A binder at this site has two kinds of chemistry to satisfy: the backbone of a β-strand that offers hydrogen bonds, and the hydrophobic side chains around it, bordered by charged residues. The target is the BPL/LPL catalytic domain of lipoate-protein ligase A from Blochmanniella floridana.

Target sequence: DQNQTILFLWRNQNTIVIGRSQNAWKECNTRRMNRDGVKLARRHSGGGAVFHDLGNTCFTFMSTQKNYNKNVSFKIILDGLNSLNISAKISGRNDLIINTNQGDRKISGSAYRQVSDRQLHHGTLLLNVDINKLSYYLNPDSKKLKSKGITSVNSRIINLNTLHANITHDLVCNQLKTAFFNYYQTTV

Starting minibinder, 78 residues: MTKEELKDLLDKIGKNESSLMRKARRFLYALEYDDVSDEELLEIMDDVMKEVKKEFGNKPAVSIKQNDVEIFAGIDKE

This is the structural model for those sequences.
Amino acid sequence: DQNQTILFLWRNQNTIVIGRSQNAWKECNTRRMNRDGVKLARRHSGGGAVFHDLGNTCFTFMSTQKNYNKNVSFKIILDGLNSLNISAKISGRNDLIINTNQGDRKISGSAYRQVSDRQLHHGTLLLNVDINKLSYYLNPDSKKLKSKGITSVNSRIINLNTLHANITHDLVCNQLKTAFFNYYQTTV
Amino acid sequence: MTKEELKDLLDKIGKNESSLMRKARRFLYALEYDDVSDEELLEIMDDVMKEVKKEFGNKPAVSIKQNDVEIFAGIDKE
Repeated sequence: DQNQTILFLWRNQNTIVIGRSQNAWKECNTRRMNRDGVKLARRHSGGGAVFHDLGNTCFTFMSTQKNYNKNVSFKIILDGLNSLNISAKISGRNDLIINTNQGDRKISGSAYRQVSDRQLHHGTLLLNVDINKLSYYLNPDSKKLKSKGITSVNSRIINLNTLHANITHDLVCNQLKTAFFNYYQTTV
Repeated sequence: MTKEELKDLLDKIGKNESSLMRKARRFLYALEYDDVSDEELLEIMDDVMKEVKKEFGNKPAVSIKQNDVEIFAGIDKE
């Protein structure tokens, strides 16, 4: 029996996804979502709330290898981004960031889950997410509200198309495909 | 929905999805949107992995694309 690693690249639209343990009423403005037809879903893994639209390319790695870890997934993603002259780096446990002249900006978040002997690493790449919709449906960070009482900047994110004007879902997926094939053909 | 609209929708669905792709969409939906149990998710993952093995065997890296879903599979050597 050979171990497999499978990468799914996909996207969807018009959906707020909360983590397994999150409280939707705390994280989301459900009235605005219902009025505007924005779907609410809860994923199997932990972590924070995200907005899925067609500018949010999703990746999902699934592996049967017991020692599989997120460093394999991140190497493939980083190699793919580097082929587009996007030099991202890992920040914390699950984020990818880019250093800009205005500071670090998040371009990817992810979550990791083990189910039996299956390892899952899934997340997002922010290519051209509608940041206005994201801000409109997600509730502000409560910590910032306590300290200032008015404004919340929950995370400093950036869309990759502001740094790489020609970037598209298909272009990124093609480079991730090449990086995936390079990884597995060179590790035979 | 009229009879003709339903037939047209079903034809488009059948034309555009292989068995592997249907199982992949079920997996992605279960993982990301449906909050299924660990047991159910494991069964769904097994379905996808068996289908990938059946279609691609021992090839070190393979891919298939349909609509907005692409699947790449490889053999993890350590």

The binder's second strand pairs with target T5, L7 and L9, while its second and third helices cover target F8, W10 and M62. All structures here are modelled, and every effect on binding is judged from a prediction of the interface, not measured. Each trial makes swaps in the baseline, the best binder so far.

## Trial 1: A61I

Binder A61, in the first strand, rests against target F181. What does the larger side chain of A61I do?

Computed binding is about level, and the baseline stays. Isoleucine keeps target F181 and adds Q185, but the extra reach seems to matter little.

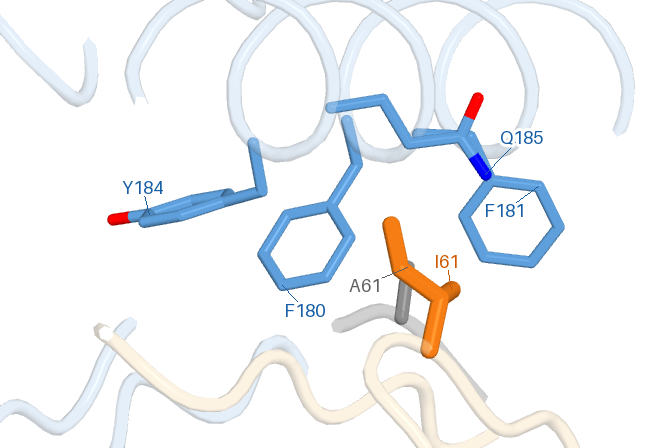
A61I, with the old side chain gray, the new one orange, and target F180, F181, Y184 and Q185 blue. Dashes in these pictures mark polar contacts in a single prediction; only those that persist from model to model count as bonds in the text.

## Trial 2: L31I, M49I, F72I

Helical L31 meets target H44 and H122, helical M49 touches target Q4, I6, M62 and T64, and strand residue F72 lies against target L7, L9, K177 and F180. What if all three become isoleucine?

Predicted affinity rises, making this the baseline. I31 adds target L120, I49 trades target Q4 and I6 for R118, and I72 adds target F181. Compact, branched side chains may fit these surfaces better, though no single swap can be credited.

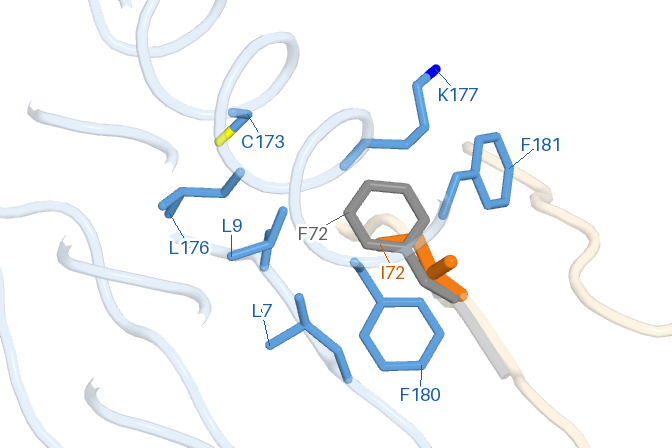
F72I among target L7, L9, K177, F180 and F181.

## Trial 3: L9Y, I13K, V69I

Binder L9 and I13, in the first helix, have no lasting target contact, and strand residue V69 only grazes target L9 and W10. How do these swaps fare?

The variant comes out slightly ahead in the prediction and is carried forward. The new residues engage the target no more than the old, so contacts do not explain the gain.

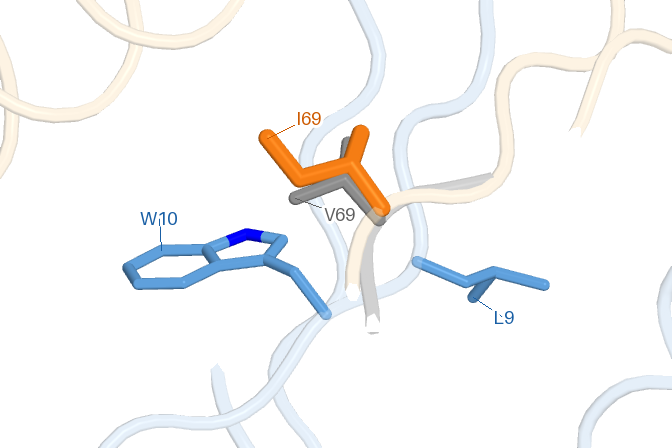
V69I beside target L9 and W10.

## Trial 4: I72F, A73F, D76E

On the second strand, I72 sits between target L7, L9 and the helix bearing F181, while A73 touches target I6. Loop residue D76 hydrogen-bonds to target N3 and T5. What follows from enlarging all three?

Computed binding goes down, and the swaps are dropped. F72 loses target F181, F73 meets target Q4 instead of I6, and E76 exchanges target T5 for Q2 and Y183. The salt bridge from E70 to target K177 also goes. Adjacent rings may crowd the strand, but the swaps cannot be separated here.

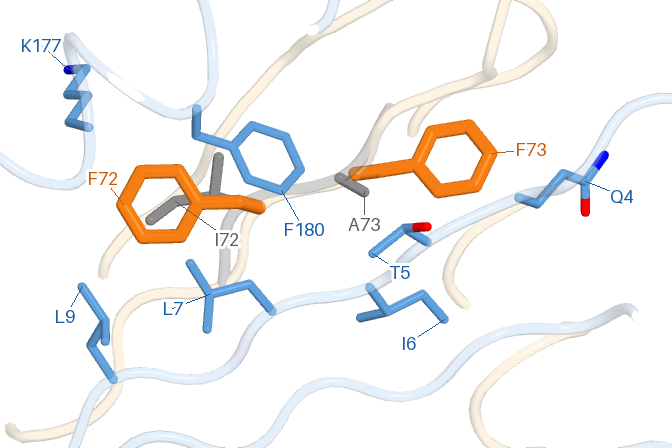
I72F and A73F with target Q4, I6, L7, L9, K177 and F180.

## Trial 5: K12N, E32Q, I49L

In the helices, K12 has no regular target partner, E32 touches target W10 and hydrogen-bonds to H122, and I49 meets target Q4, M62, T64 and R118. What comes of removing two charges and moving a branch?

The calculation finds little difference, so the baseline holds. N12 stays unengaged, Q32 keeps target W10 without the hydrogen bond, and L49 adds target I6. Small gains and losses may cancel.

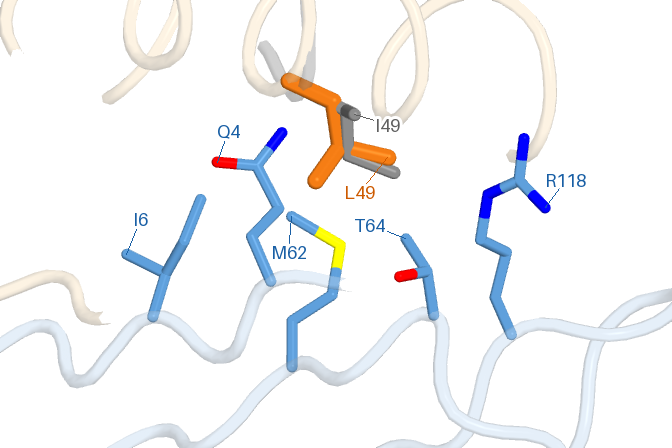
I49L with target Q4, I6, M62, T64 and R118.

## Trial 6: E32F, I72F, D76E

E32 bonds to target H122, I72 nestles by target L7 and F181, and D76 holds target N3 and T5. How do two rings and a longer acid compare?

This variant probably comes out behind in the prediction and is not kept. F32 lies against target W10, H52 and H122 but cannot make the side-chain hydrogen bond, while E76 adds a bond to target Y184. F72 retains all of isoleucine's partners, so contact with target F181 alone cannot explain the ranking. The lost polar bond may contribute, although trial 5 tolerates that loss.

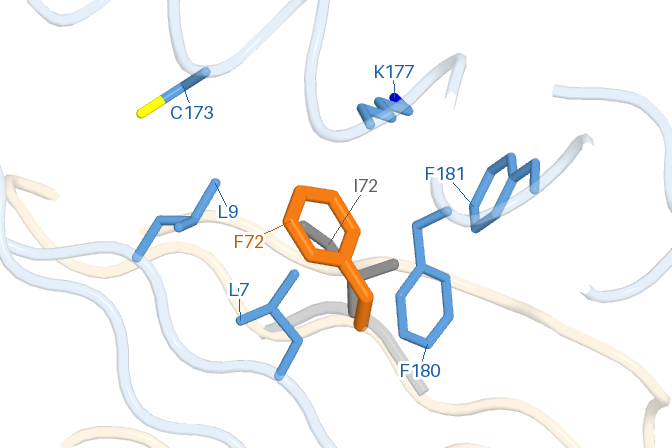
I72F surrounded by target L7, L9, C173, K177, F180 and F181.

## Trial 7: V36H, I69Y, I71Y

The backbone of loop residue V36 bonds to target H44. On the second strand, I69 brushes target L9 and W10, and I71 rests on target F8. What happens with rings at all three positions?

Predicted affinity falls sharply, leaving the baseline in place. H36 has no stable target contact, Y69 meets target W10, and Y71 stays on target F8. The tyrosines may be too bulky here, or the loop may suffer from losing its bond.

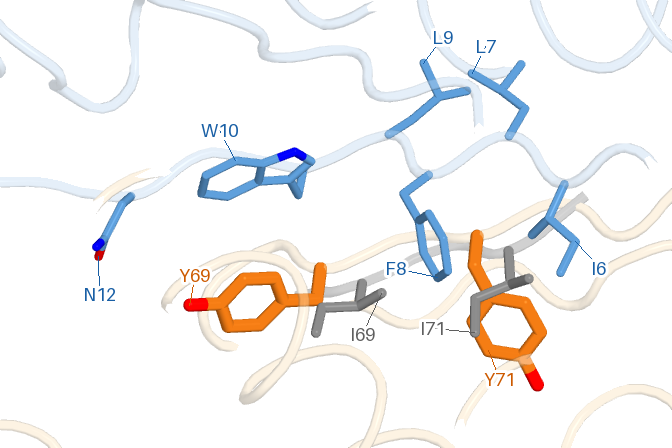
I71Y and I69Y near target I6, F8, L9, W10 and N12.

## Trial 8: S63L

Binder S63, in the first strand, touches target F181. How does a hydrophobic leucine fare beside that ring?

The swap is disfavored by the calculation and set aside. The binder shifts, with L63 now against target F8 and its backbone paired with target L7 and L9, the second strand's usual partners. A small polar residue here may help preserve the original strand arrangement.

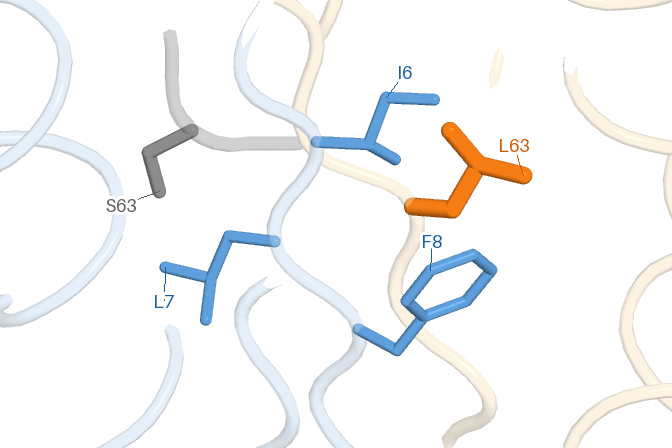
S63L with target I6, L7 and F8, the old binder overlaid on the new pose.

## Trial 9: E78Q

E78, at the binder's C-terminus, makes no persistent target contact. What does replacing its acid with an amide do?

Computed binding goes up, and this becomes the baseline. Q78 is likewise unengaged, but elsewhere M1 and Y9 reach target K39, and Y9 bonds to target N12. Removing a negative charge might ease repulsion, though no direct contact explains the result.

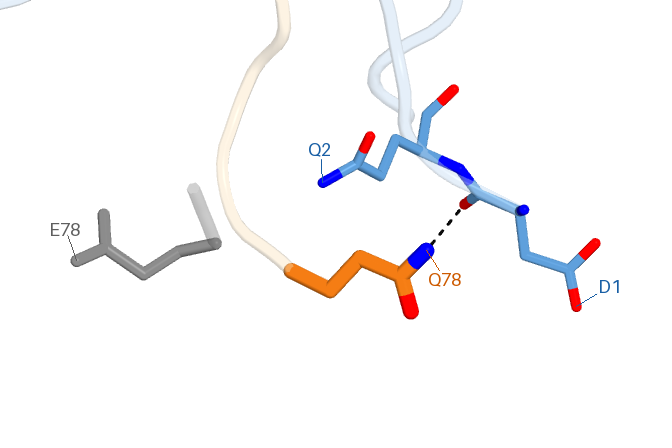
E78Q with target D1 and Q2.

## Trial 10: M45I, I75H, Q78N

M45, in the third helix, covers target M62, V115 and R118, strand residue I75 touches target Q2, and Q78 has no fixed partner. Where do these swaps leave the design?

Predicted affinity hardly moves, and the baseline is retained. I45 trades target V115 for L120, H75 adds a hydrogen bond to target Q2, and N78 remains free. The hydrophobic patch stays covered, which may be enough.

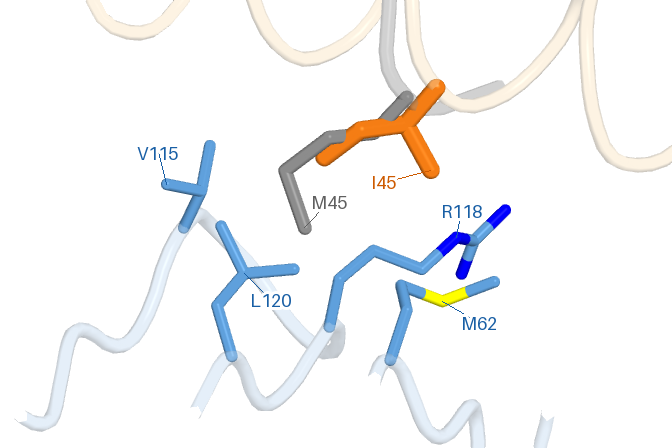
M45I against target M62, V115, R118 and L120.

## Trial 11: D76E

Loop residue D76 pairs its backbone with target N3 and hydrogen-bonds to target T5. What does one more methylene do by itself?

The prediction is roughly a tie, so aspartate stays. E76 keeps both bonds and reaches target Q65 and Y184, while D38 loses its salt bridge to target R113. This suggests that D76E alone does not account for trials 4 and 6.

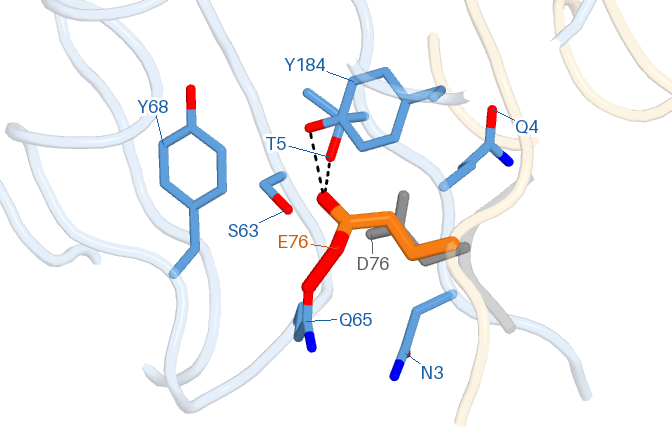
D76E near target N3, T5, Q65 and Y184.

## Trial 12: E32Y, E70F, I72E

E32 contacts target W10, H52 and H122. E70 pairs with target L9 and forms a salt bridge with K177, while I72 pairs with target L7 amid hydrophobic side chains. What if acids and hydrophobic groups are redistributed this way?

The design comes out far behind in the prediction and is discarded. Y32 still bonds to target H122, but the pose changes and both strand pairings vanish: F70 moves to target N12, Q13 and L54, and E72 to target K39. The cost of burying a charge at 72 is a plausible cause, though it is not isolated.

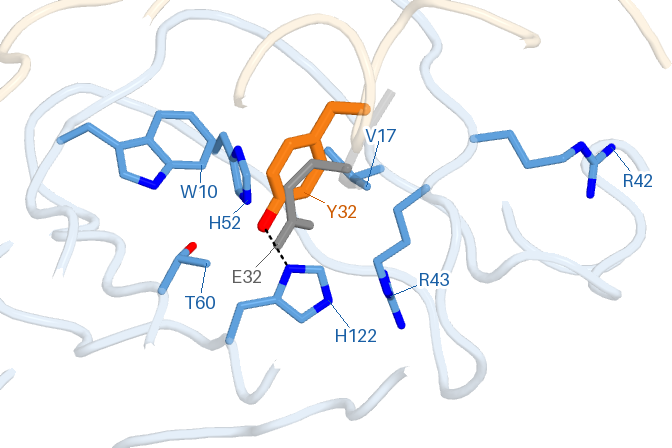
E32Y with target W10, V17, R42, R43, H52 and H122.

## Trial 13: I75S

I75 ends the second strand and leans on target Q2. What does shrinking it to serine do?

The calculation has no clear preference, and isoleucine remains. S75 only skims target N3, Q4 and Y184, suggesting that hydrophobic bulk contributes little at this polar edge.

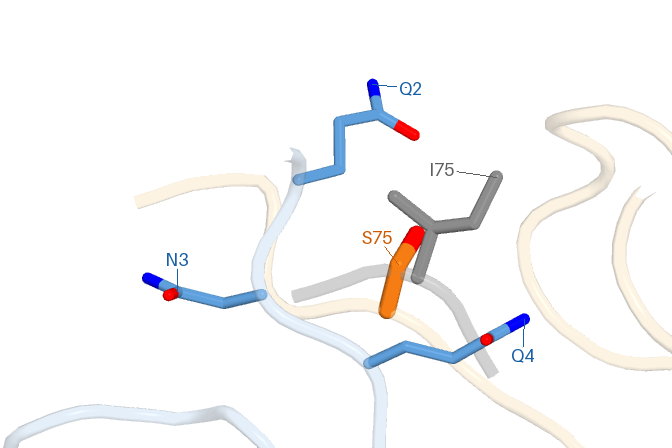
I75S beside target Q2, N3 and Q4.

## Trial 14: F27L, I49L, D76E

F27, in the second helix, spans target F8, T60, M62 and L120. I49 lies on target M62, T64 and R118, and D76 bonds to target N3 and T5. How does this combination compare?

Computed binding stays about the same, as does the choice of baseline. L27 keeps only target F8 and M62, L49 retains those three packing partners, and E76 turns to target Q65 and Y184. Leucine may preserve enough of the central hydrophobic contact.

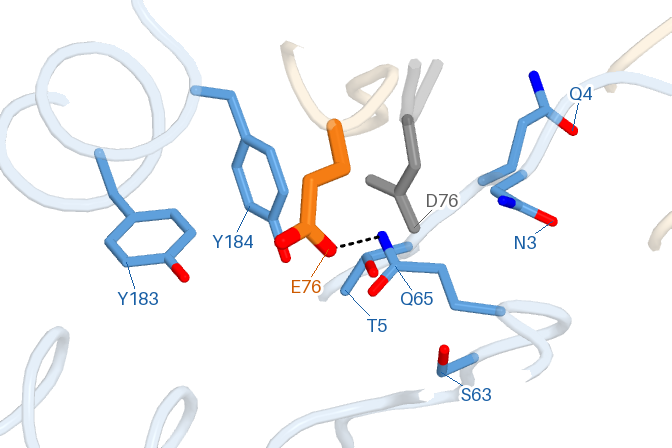
D76E with target N3, T5, Q65, Y183 and Y184.

## What the predictions favor

The best design is the baseline from trial 9, carrying L9Y, I13K, L31I, M49I, V69I, F72I and E78Q. It comes out far ahead of the start in the prediction, with a confidently modelled interface.

Final sequence: MTKEELKDYLDKKGKNESSLMRKARRFLYAIEYDDVSDEELLEIMDDVIKEVKKEFGNKPAVSIKQNDIEIIAGIDKQ

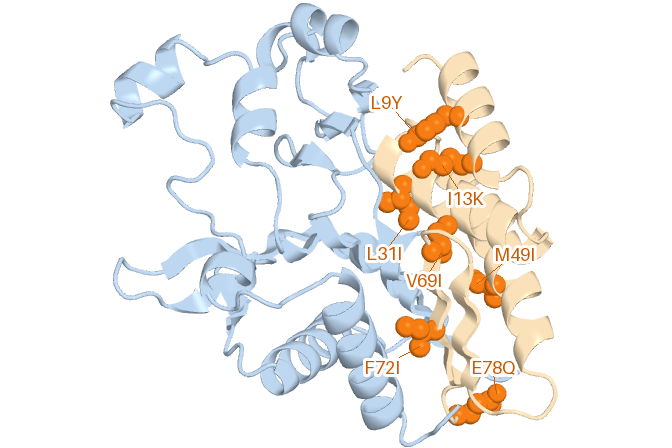
The final complex, with the target pale blue, the binder pale orange and side chains that differ from the start as orange spheres.

The predictions favor a binder strand whose positions 70, 72 and 74 pair with target L9, L7 and T5. Its preferred form has glutamate at 70 facing target K177 and isoleucines at 69, 71 and 72, although that evidence comes from combined swaps.

On the helices, hydrophobic residues at 27, 28, 31, 45, 48 and 49 cover the surface around target F8, W10, M62 and L120, with some apparent latitude at 27, 45 and 49. E32 and Y33 supply hydrogen bonds near target W10, and acids at 35, 38 and 46 meet target R20, R113 and R118, though Y33 and those three acids are never varied.

The calculation prefers glutamine to glutamate at binder 78 and is largely indifferent to the single swaps at 61, 75 and 76. It argues for avoiding leucine at 63, along with combinations that load the pairing strand with aromatic rings or put a charge at 72.